The target is a GIY-YIG nuclease family protein from Fulvivirga sedimenti, or possibly one domain of it. The site is a mostly helical surface in the C-terminal half of the chain, with a little strand and loop alongside.

Target sequence: MTGFFHVYILKCYDGIYYVGRTNDLYRRIKKHNNGEVEYTQSRRPVRMIYYCSFENQFLAIQFEKYLKSGSGRAFMKRHLI

The binder is a nanobody, numbered sequentially along its chain, and it starts as: QVQLQESGGGLVQAGGSLRLSCAASRSISSFNFMNWYRQPPGMQRELVATIMTDGGTTYADSVKGRFTISRDRARNTVYLQMNSLKPEDTGVYYCNAVRFSLRRPRVNEYWGQGTQVTVSS

Modelled complex:
């Protein structure tokens, strides 16, 4: 089975950005807004403001890791948000 | 066009060591990630080791403590030092480079042709 792996950025109510990865964007955004993810629970509601999709799961993992790094946060602020 | 060329593979007895090299036709400082993958016989390609732009490294659990990824920016080369080799390490090893485009958000991925590593018991 071929599937996609998504890296996404949420904007939280308090203006903080959250980077995540999922194979199901709809289910994952629902989980965040239902309070089922610890980091975003107190920052609801959240909005998904960006995502991209990869066929290679390792690229999705690497992009998520990159966006969570110092240089990746700069990239994100300049190009994605 | 980026070209990646692996070398240093071969036949080695269990417990031995090899060092793989991956020479790039462009500056390796331009890539966000450089990776080693391997493909064991009859199996899917798997990620072995990663080096990031800032020098950070990560490893598959199966190789931690035995393999070391490193680079030489002056020679545009990434290395994989493989110590304490096991028969399970047998496979084709691929160099891979990843760059996120600054002007258009997209991923550019480049692959070498692979080098065979065979570890005999």
């Amino acid at each position: 089975m071929t599937g996609f792996f998504h890296v996404y950025i949420l904007k939280c109510y308090d203006g903080i950005y959250y980077v995540g990865r999922t194979n199901d964007l709809y289910r994952r955004i629902k989980k965040h807004n239902n309070g089922e993810v610890e980091y975003t629970q107190s920052r609801r509601p959240v909005r998904m403001i960006y995502y991209c999709s990869f066929e290679n799961q390792f690229l999705a993992i690497q992009f998520e890791k990159y966006l969570k790094s110092g240089s990746g946060r700069a990239f994100m602020k300049r190009h994605l948000i | 066009q980026v070209q990646l060329q692996e070398s240093g593979g071969g036949l080695v007895q269990a417990g031995g060591s090899l060092r793989l090299s991956c020479a790039a036709s462009r500056s390796i400082s331009s890539f966000n990630f450089m990776n080693w993958y391997r493909q064991p016989p009859g199996m899917q390609r798997e990620l072995v080791a990663t080096i990031m732009t800032d020098g950070g490294t990560t490893y598959a659990d199966s190789v931690k403590g035995r393999f070391t990824i490193s680079r030489d920016r002056a020679r545009n080369t990434v290395y994989l030092q493989m110590n304490s080799l096991k028969p399970e390490d047998t496979g084709v090893y691929y160099c891979n480079a990843v760059r996120f485009s600054l002007r258009r958000p997209r991923v550019n991925e480049y692959w070498g042709q692979g080098t065979q590593v065979t570890v005999s018991s």

Every structure here is computed, and every statement about binding comes from assessing those modelled interfaces, with nothing measured. Each mutant is made from the running best and compared with it.

The first mutant is V107A, in CDR3. The starting design has no reliable placement on the target, so Val107 has no known partners. Computed binding goes down. The mutant cannot be placed reliably either, leaving no contacts to explain the drop, and the start remains the running best.

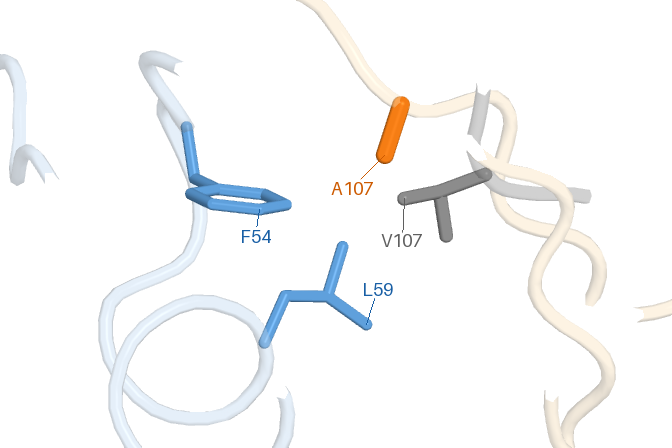
V107A near target Phe54 and Leu59, with the old side chain in gray, the new one in orange and target residues in blue. In every panel, a dashed line is a polar contact in that particular model; the discussion ignores those that don't recur across predictions.

T50S removes a methyl group in CDR2, where Thr50 likewise has no contacts to go on. Predicted affinity rises, and this becomes the running best. The nanobody now settles into a defined position, with Ser50 hydrogen bonding to target Gln62. Serine keeps the hydroxyl on a smaller frame, which may let it approach the glutamine's amide more easily.

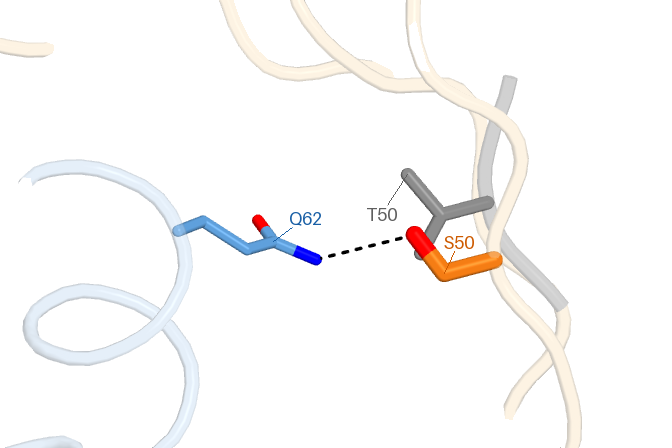
T50S with target Gln62.

F100Q puts a polar amide in CDR3, where Phe100 lies against target Phe54, Gln62, Phe63 and Tyr66. This mutant is predicted to bind far more weakly and loses its defined position. Glutamine is probably a poor substitute for a flat, nonpolar ring among so many aromatic neighbours.

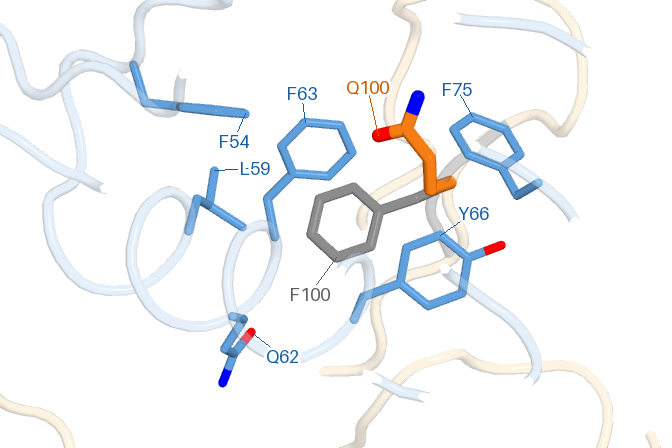
F100Q laid onto the earlier design's pose, with target residues including Phe54, Phe63 and Tyr66.

Next come F33Q and L102S together. Phe33 in CDR1 rests on target Gln62, while Leu102 in CDR3 meets target Phe75 and His79. Computed binding goes down sharply, and no dependable complex emerges. Both changes trade hydrophobic surface for a polar group, so either or both could be responsible.

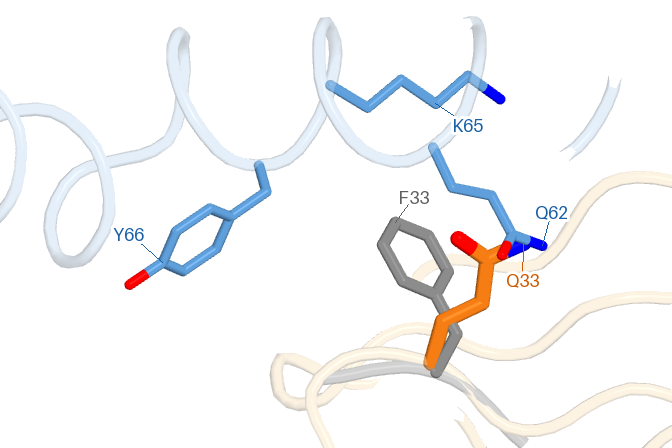
F33Q laid onto the earlier design's pose, with target Gln62, Lys65 and Tyr66.

F33V alters only the ring that rests on target Gln62, substituting a small, branched hydrophobe. Predicted affinity falls a long way, and the model cannot place the binder with confidence. Being nonpolar is apparently not enough here, and valine may lack the reach or flat face of phenylalanine.

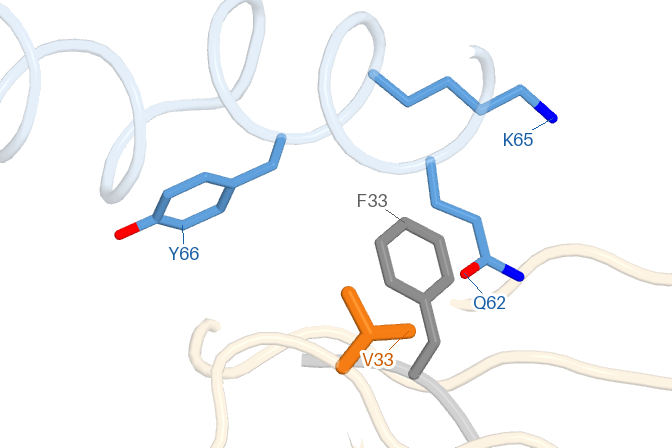
F33V with target Gln62, Lys65 and Tyr66.

R106A shortens a CDR3 arginine that only grazes target Leu80. Computed binding is essentially unchanged, so the running best keeps Arg106. The alanine makes just glancing contact with target Tyr50 and Cys52. The arginine's length and charge seem to contribute little on balance.

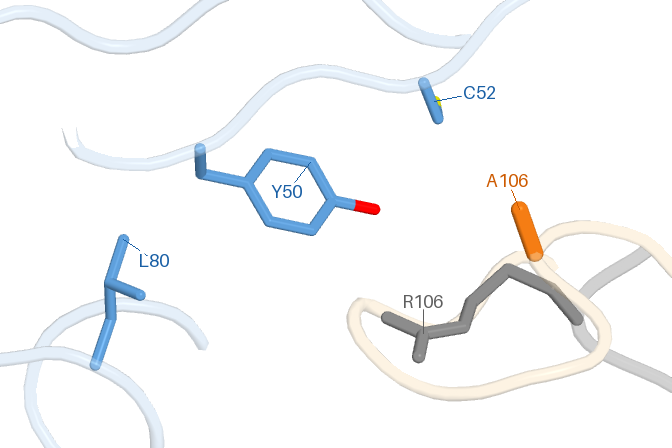
R106A with target Tyr50, Cys52 and Leu80.

F100A strips away the ring that contacts target Phe54, Gln62, Phe63 and Tyr66. The mutant is predicted to bind more weakly, and its placement becomes uncertain. Lost aromatic packing is again the likely cause, though the contacts do not explain why alanine costs less than glutamine.

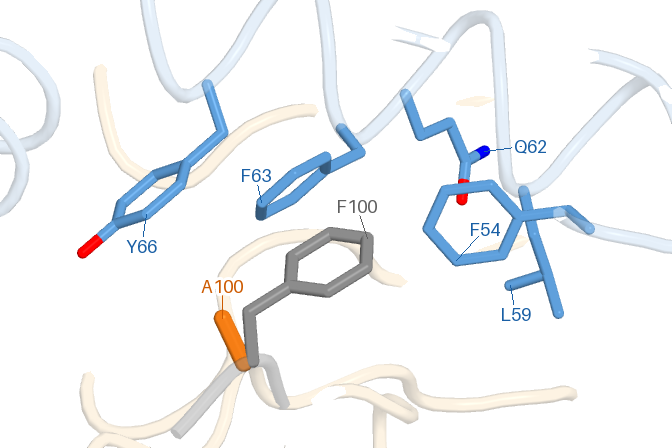
F100A laid onto the earlier design's pose, with target residues including Phe54, Phe63 and Tyr66.

V98Y enlarges a CDR3 residue that sits against target Leu59. Predicted affinity falls steeply, with no trustworthy binding position left. Valine against leucine is a compact aliphatic pairing, and a tyrosine ring may be too large for the space.

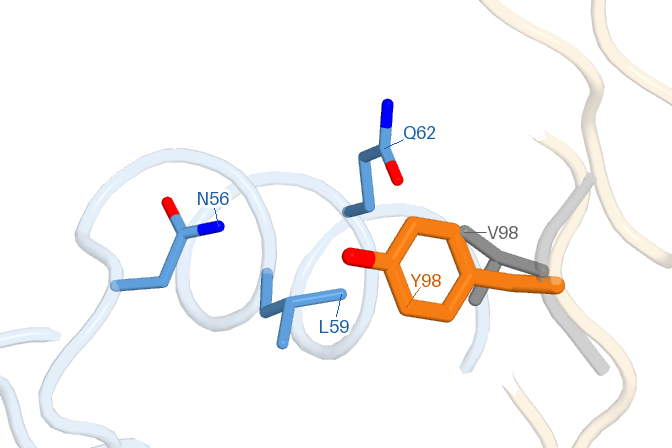
V98Y laid onto the earlier design's pose, with target Asn56, Leu59 and Gln62.

F33L offers target Gln62 a leucine in place of the Phe33 ring. Computed binding goes down heavily, and the complex is no longer well defined. Leucine is closer to phenylalanine in size than valine is, so this result points toward ring shape as the missing feature.

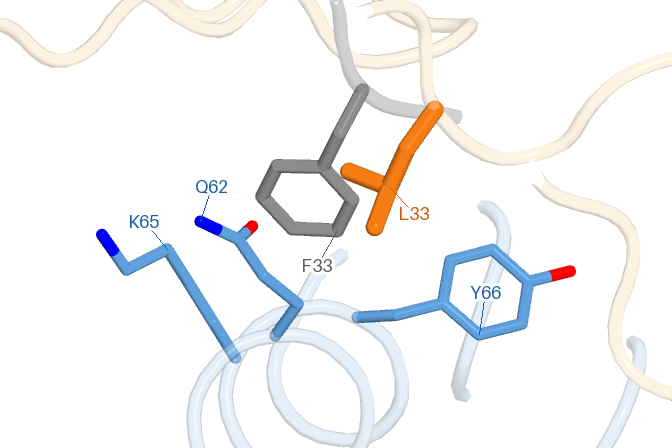
F33L with target Gln62, Lys65 and Tyr66.

F33M replaces that same ring on target Gln62 with a long, flexible side chain. The prediction is for much weaker binding, without a settled position. Reach and flexibility do not appear to make up for a flat aromatic face, which can lie along a glutamine side chain.

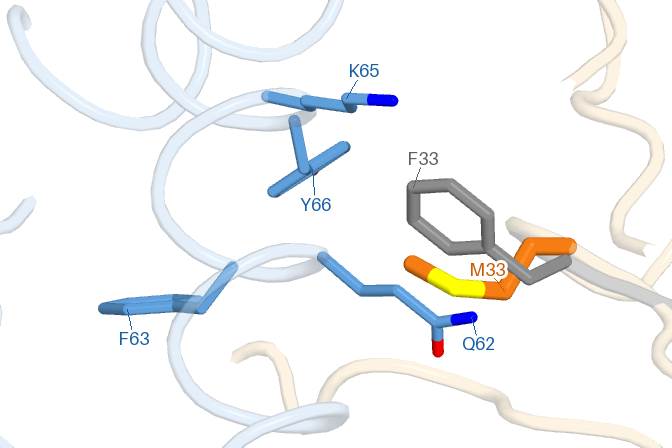
F33M laid onto the earlier design's pose, with target Gln62, Phe63, Lys65 and Tyr66.

The next mutant combines N35F and S101N. Asn35 in CDR1 hydrogen bonds to target Gln62, and Ser101 in CDR3 brushes target Phe75. Predicted affinity falls sharply, and the placement is unreliable. Phenylalanine adds bulk and cannot make the side-chain hydrogen bond, a plausible cause, but its effect cannot be separated from that of S101N.

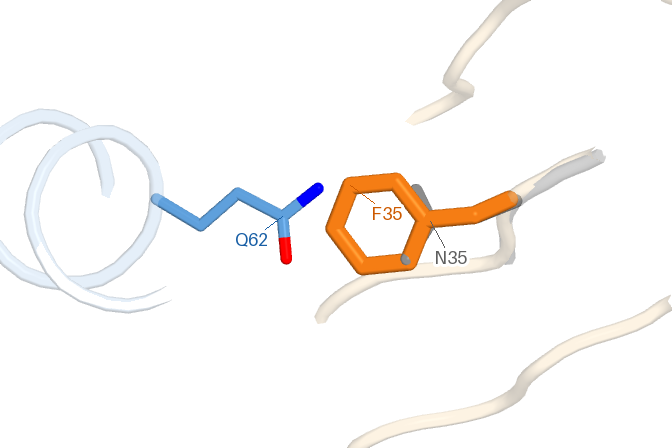
N35F laid onto the earlier design's pose, with target Gln62.

N35M is paired with T58D. The first change replaces the asparagine bonded to target Gln62, and the second adds an acid in CDR2, where Thr58 lightly touches target Lys65. Computed binding goes down, and no convincing complex forms. An aspartate near a lysine looks attractive, but any benefit may be outweighed by the lost hydrogen bond. The pair leaves that question open.

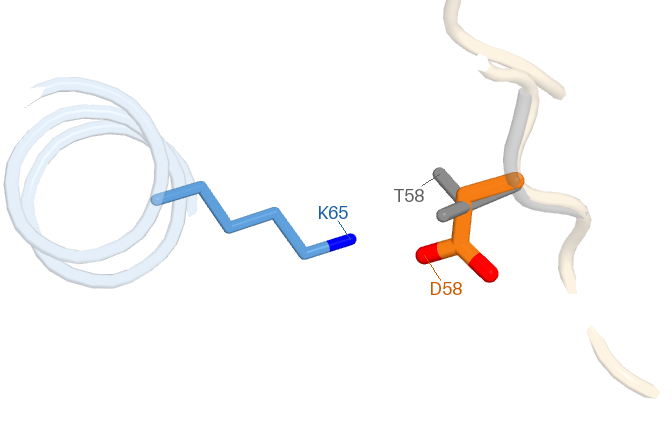
T58D laid onto the earlier design's pose, with target Lys65.

N32H changes a CDR1 asparagine that lies against target Tyr66. This mutant is predicted to bind more tightly and becomes the running best, carrying T50S with it. His32 keeps the Tyr66 contact, and the binder's framework Tyr37 gains a hydrogen bond to target Asn56. The imidazole ring may sit better against tyrosine than a small amide does, and the new bond suggests a subtle adjustment of the whole interface.

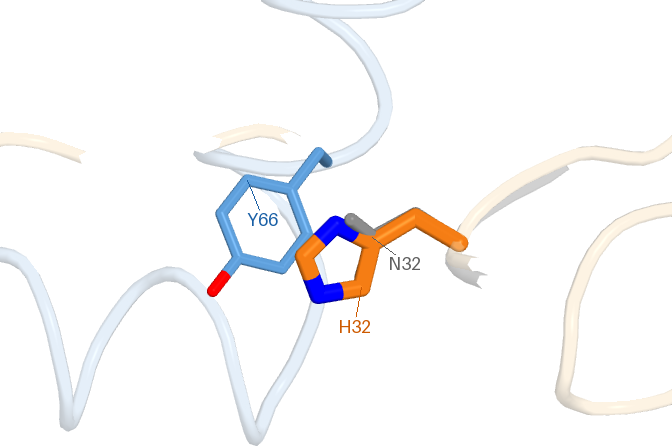
N32H with target Tyr66.

F100M tries a flexible hydrophobe for the ring that meets target Phe54, Gln62, Phe63 and Tyr66. Predicted affinity falls a great deal, and the binder's position is again unresolved. With glutamine, alanine and methionine all faring worse, the aromatic ring itself seems to be what suits this spot.

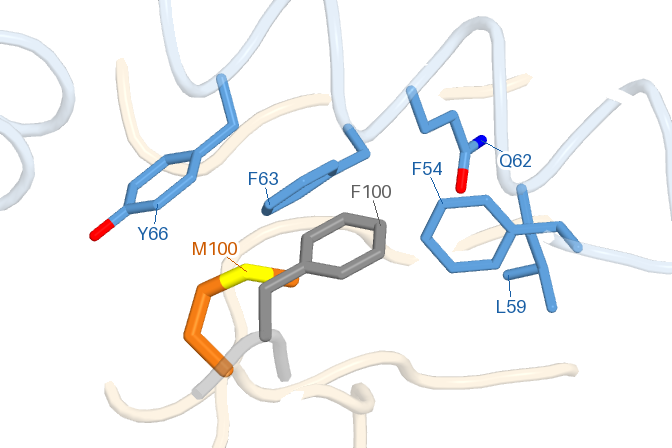
F100M laid onto the earlier design's pose, with target residues including Phe54, Phe63 and Tyr66.

R106M and V107I change neighbours in CDR3. In the running best, Arg106 has no consistent target partner and Val107 touches target Phe54. Computed binding goes up by a large margin, and both changes are carried forward. Met106 nestles against target Phe75, His79 and Leu80, while Ile107 reaches target Phe63 as well as Phe54.

Other binder contacts shift too. Phe100 gives up target Phe54 and Gln62 but gains Phe75, the Ser101 backbone hydrogen bonds to target His79, and Leu102 picks up target Ala74. Glu109 loses its contact with target Leu59. The loop probably covers this hydrophobic surface better with the added nonpolar side-chain area, although neither change can be credited alone.

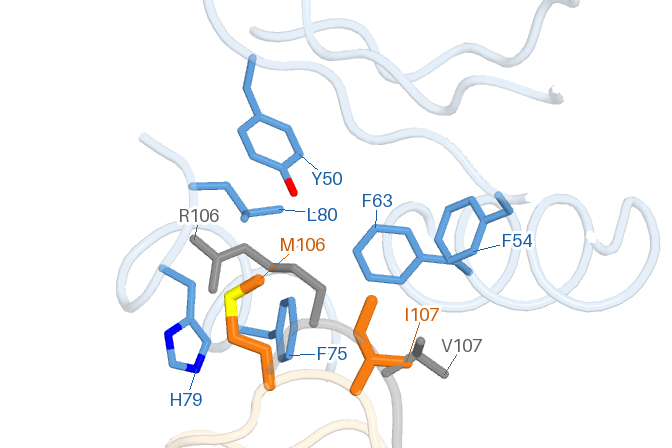
R106M and V107I, with the old binder laid onto the new pose, and target residues including Phe54, Phe63, Phe75, His79 and Leu80.

F33I and I107P follow. Phe33 now lies against target Gln62 and Lys65, and Ile107 against target Phe54 and Phe63. The pair is predicted to bind much more weakly and has no reliable placement. Losing the Phe33 ring could be enough, judging by the earlier mutants, and proline may also distort CDR3.

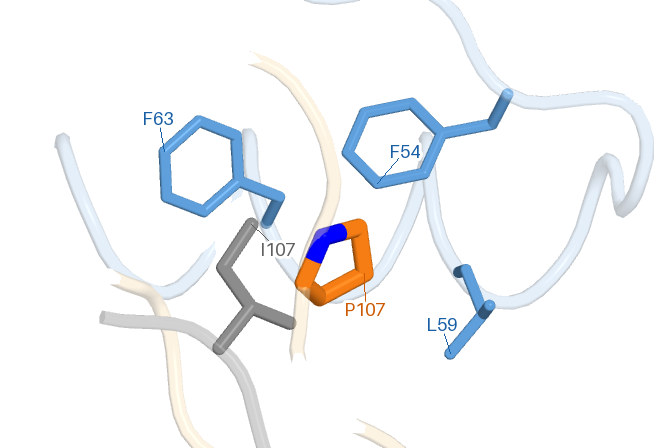
I107P with target Phe54, Leu59 and Phe63.

F33L is tried again on the current running best, where the ring covers target Gln62 and Lys65. Computed binding goes down sharply, and the defined complex disappears. Even the improved CDR3 does not seem to compensate for losing this aromatic contact.

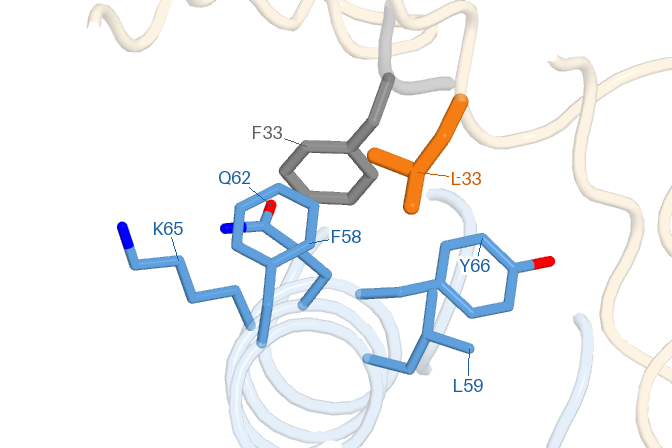
F33L with target residues including Gln62, Lys65 and Tyr66.

N35T comes with L102Q. Asn35 hydrogen bonds to target Gln62. Leu102 contacts target Ala74, Phe75 and Arg78, and makes backbone hydrogen bonds to Arg78 and His79. Predicted affinity falls steeply, leaving the position uncertain. Threonine may be too short to keep the Gln62 bond, and glutamine may fit the leucine's nonpolar niche poorly, but the blame cannot be divided.

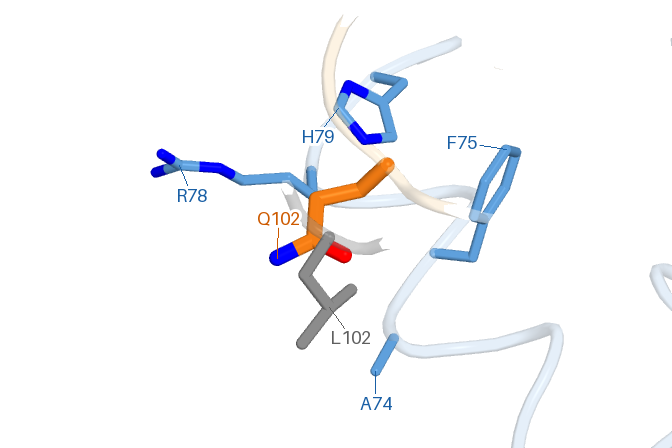
L102Q laid onto the earlier design's pose, with target Ala74, Phe75, Arg78 and His79.

V98I adds one carbon to the valine beside target Leu59. Predicted affinity holds about level, so Val98 stays. Isoleucine keeps the same contact, suggesting room for a slightly larger aliphatic group, though apparently not for tyrosine.

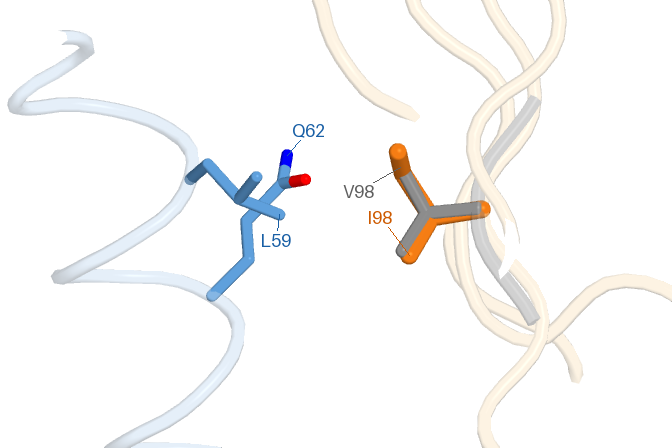
V98I with target Leu59 and Gln62.

The best design overall carries N32H, T50S, R106M and V107I. It has a confidently modelled interface and is predicted to bind far more tightly than the start.

Final sequence: QVQLQESGGGLVQAGGSLRLSCAASRSISSFHFMNWYRQPPGMQRELVASIMTDGGTTYADSVKGRFTISRDRARNTVYLQMNSLKPEDTGVYYCNAVRFSLRRPMINEYWGQGTQVTVSS

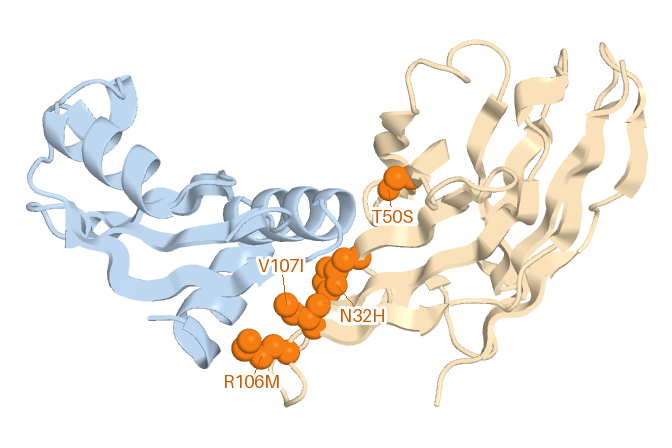
The final complex, with the target in pale blue, the binder in pale orange and side chains that differ from the start as orange spheres.

For this target, the predictions favor a binder that covers its hydrophobic surface with CDR3. That means an aromatic ring at binder position 100 against target Phe63, Tyr66 and Phe75, and a compact aliphatic residue at 98 against target Leu59. Nonpolar Leu102, Met106 and Ile107 extend the coverage from target Phe54 to Leu80, while the backbone at 101 and 102 hydrogen bonds to the target's Arg78 and His79 region.

Around target Gln62, the predictions favor Phe33 as a flat cover, with Asn35 and Ser50 as small hydrogen-bonding partners. His32 suits target Tyr66. The final model also has binder Met52 against target Lys65, and framework Tyr37 and Leu47 against target Phe58, with Tyr37 bonding to Asn56, although these positions were never varied.

The changes to avoid are nonaromatic replacements at binder positions 33 and 100, and a bulky ring at 98. Replacing Asn35, making 102 polar or putting proline at 107 also looks risky, but that evidence comes only from paired changes.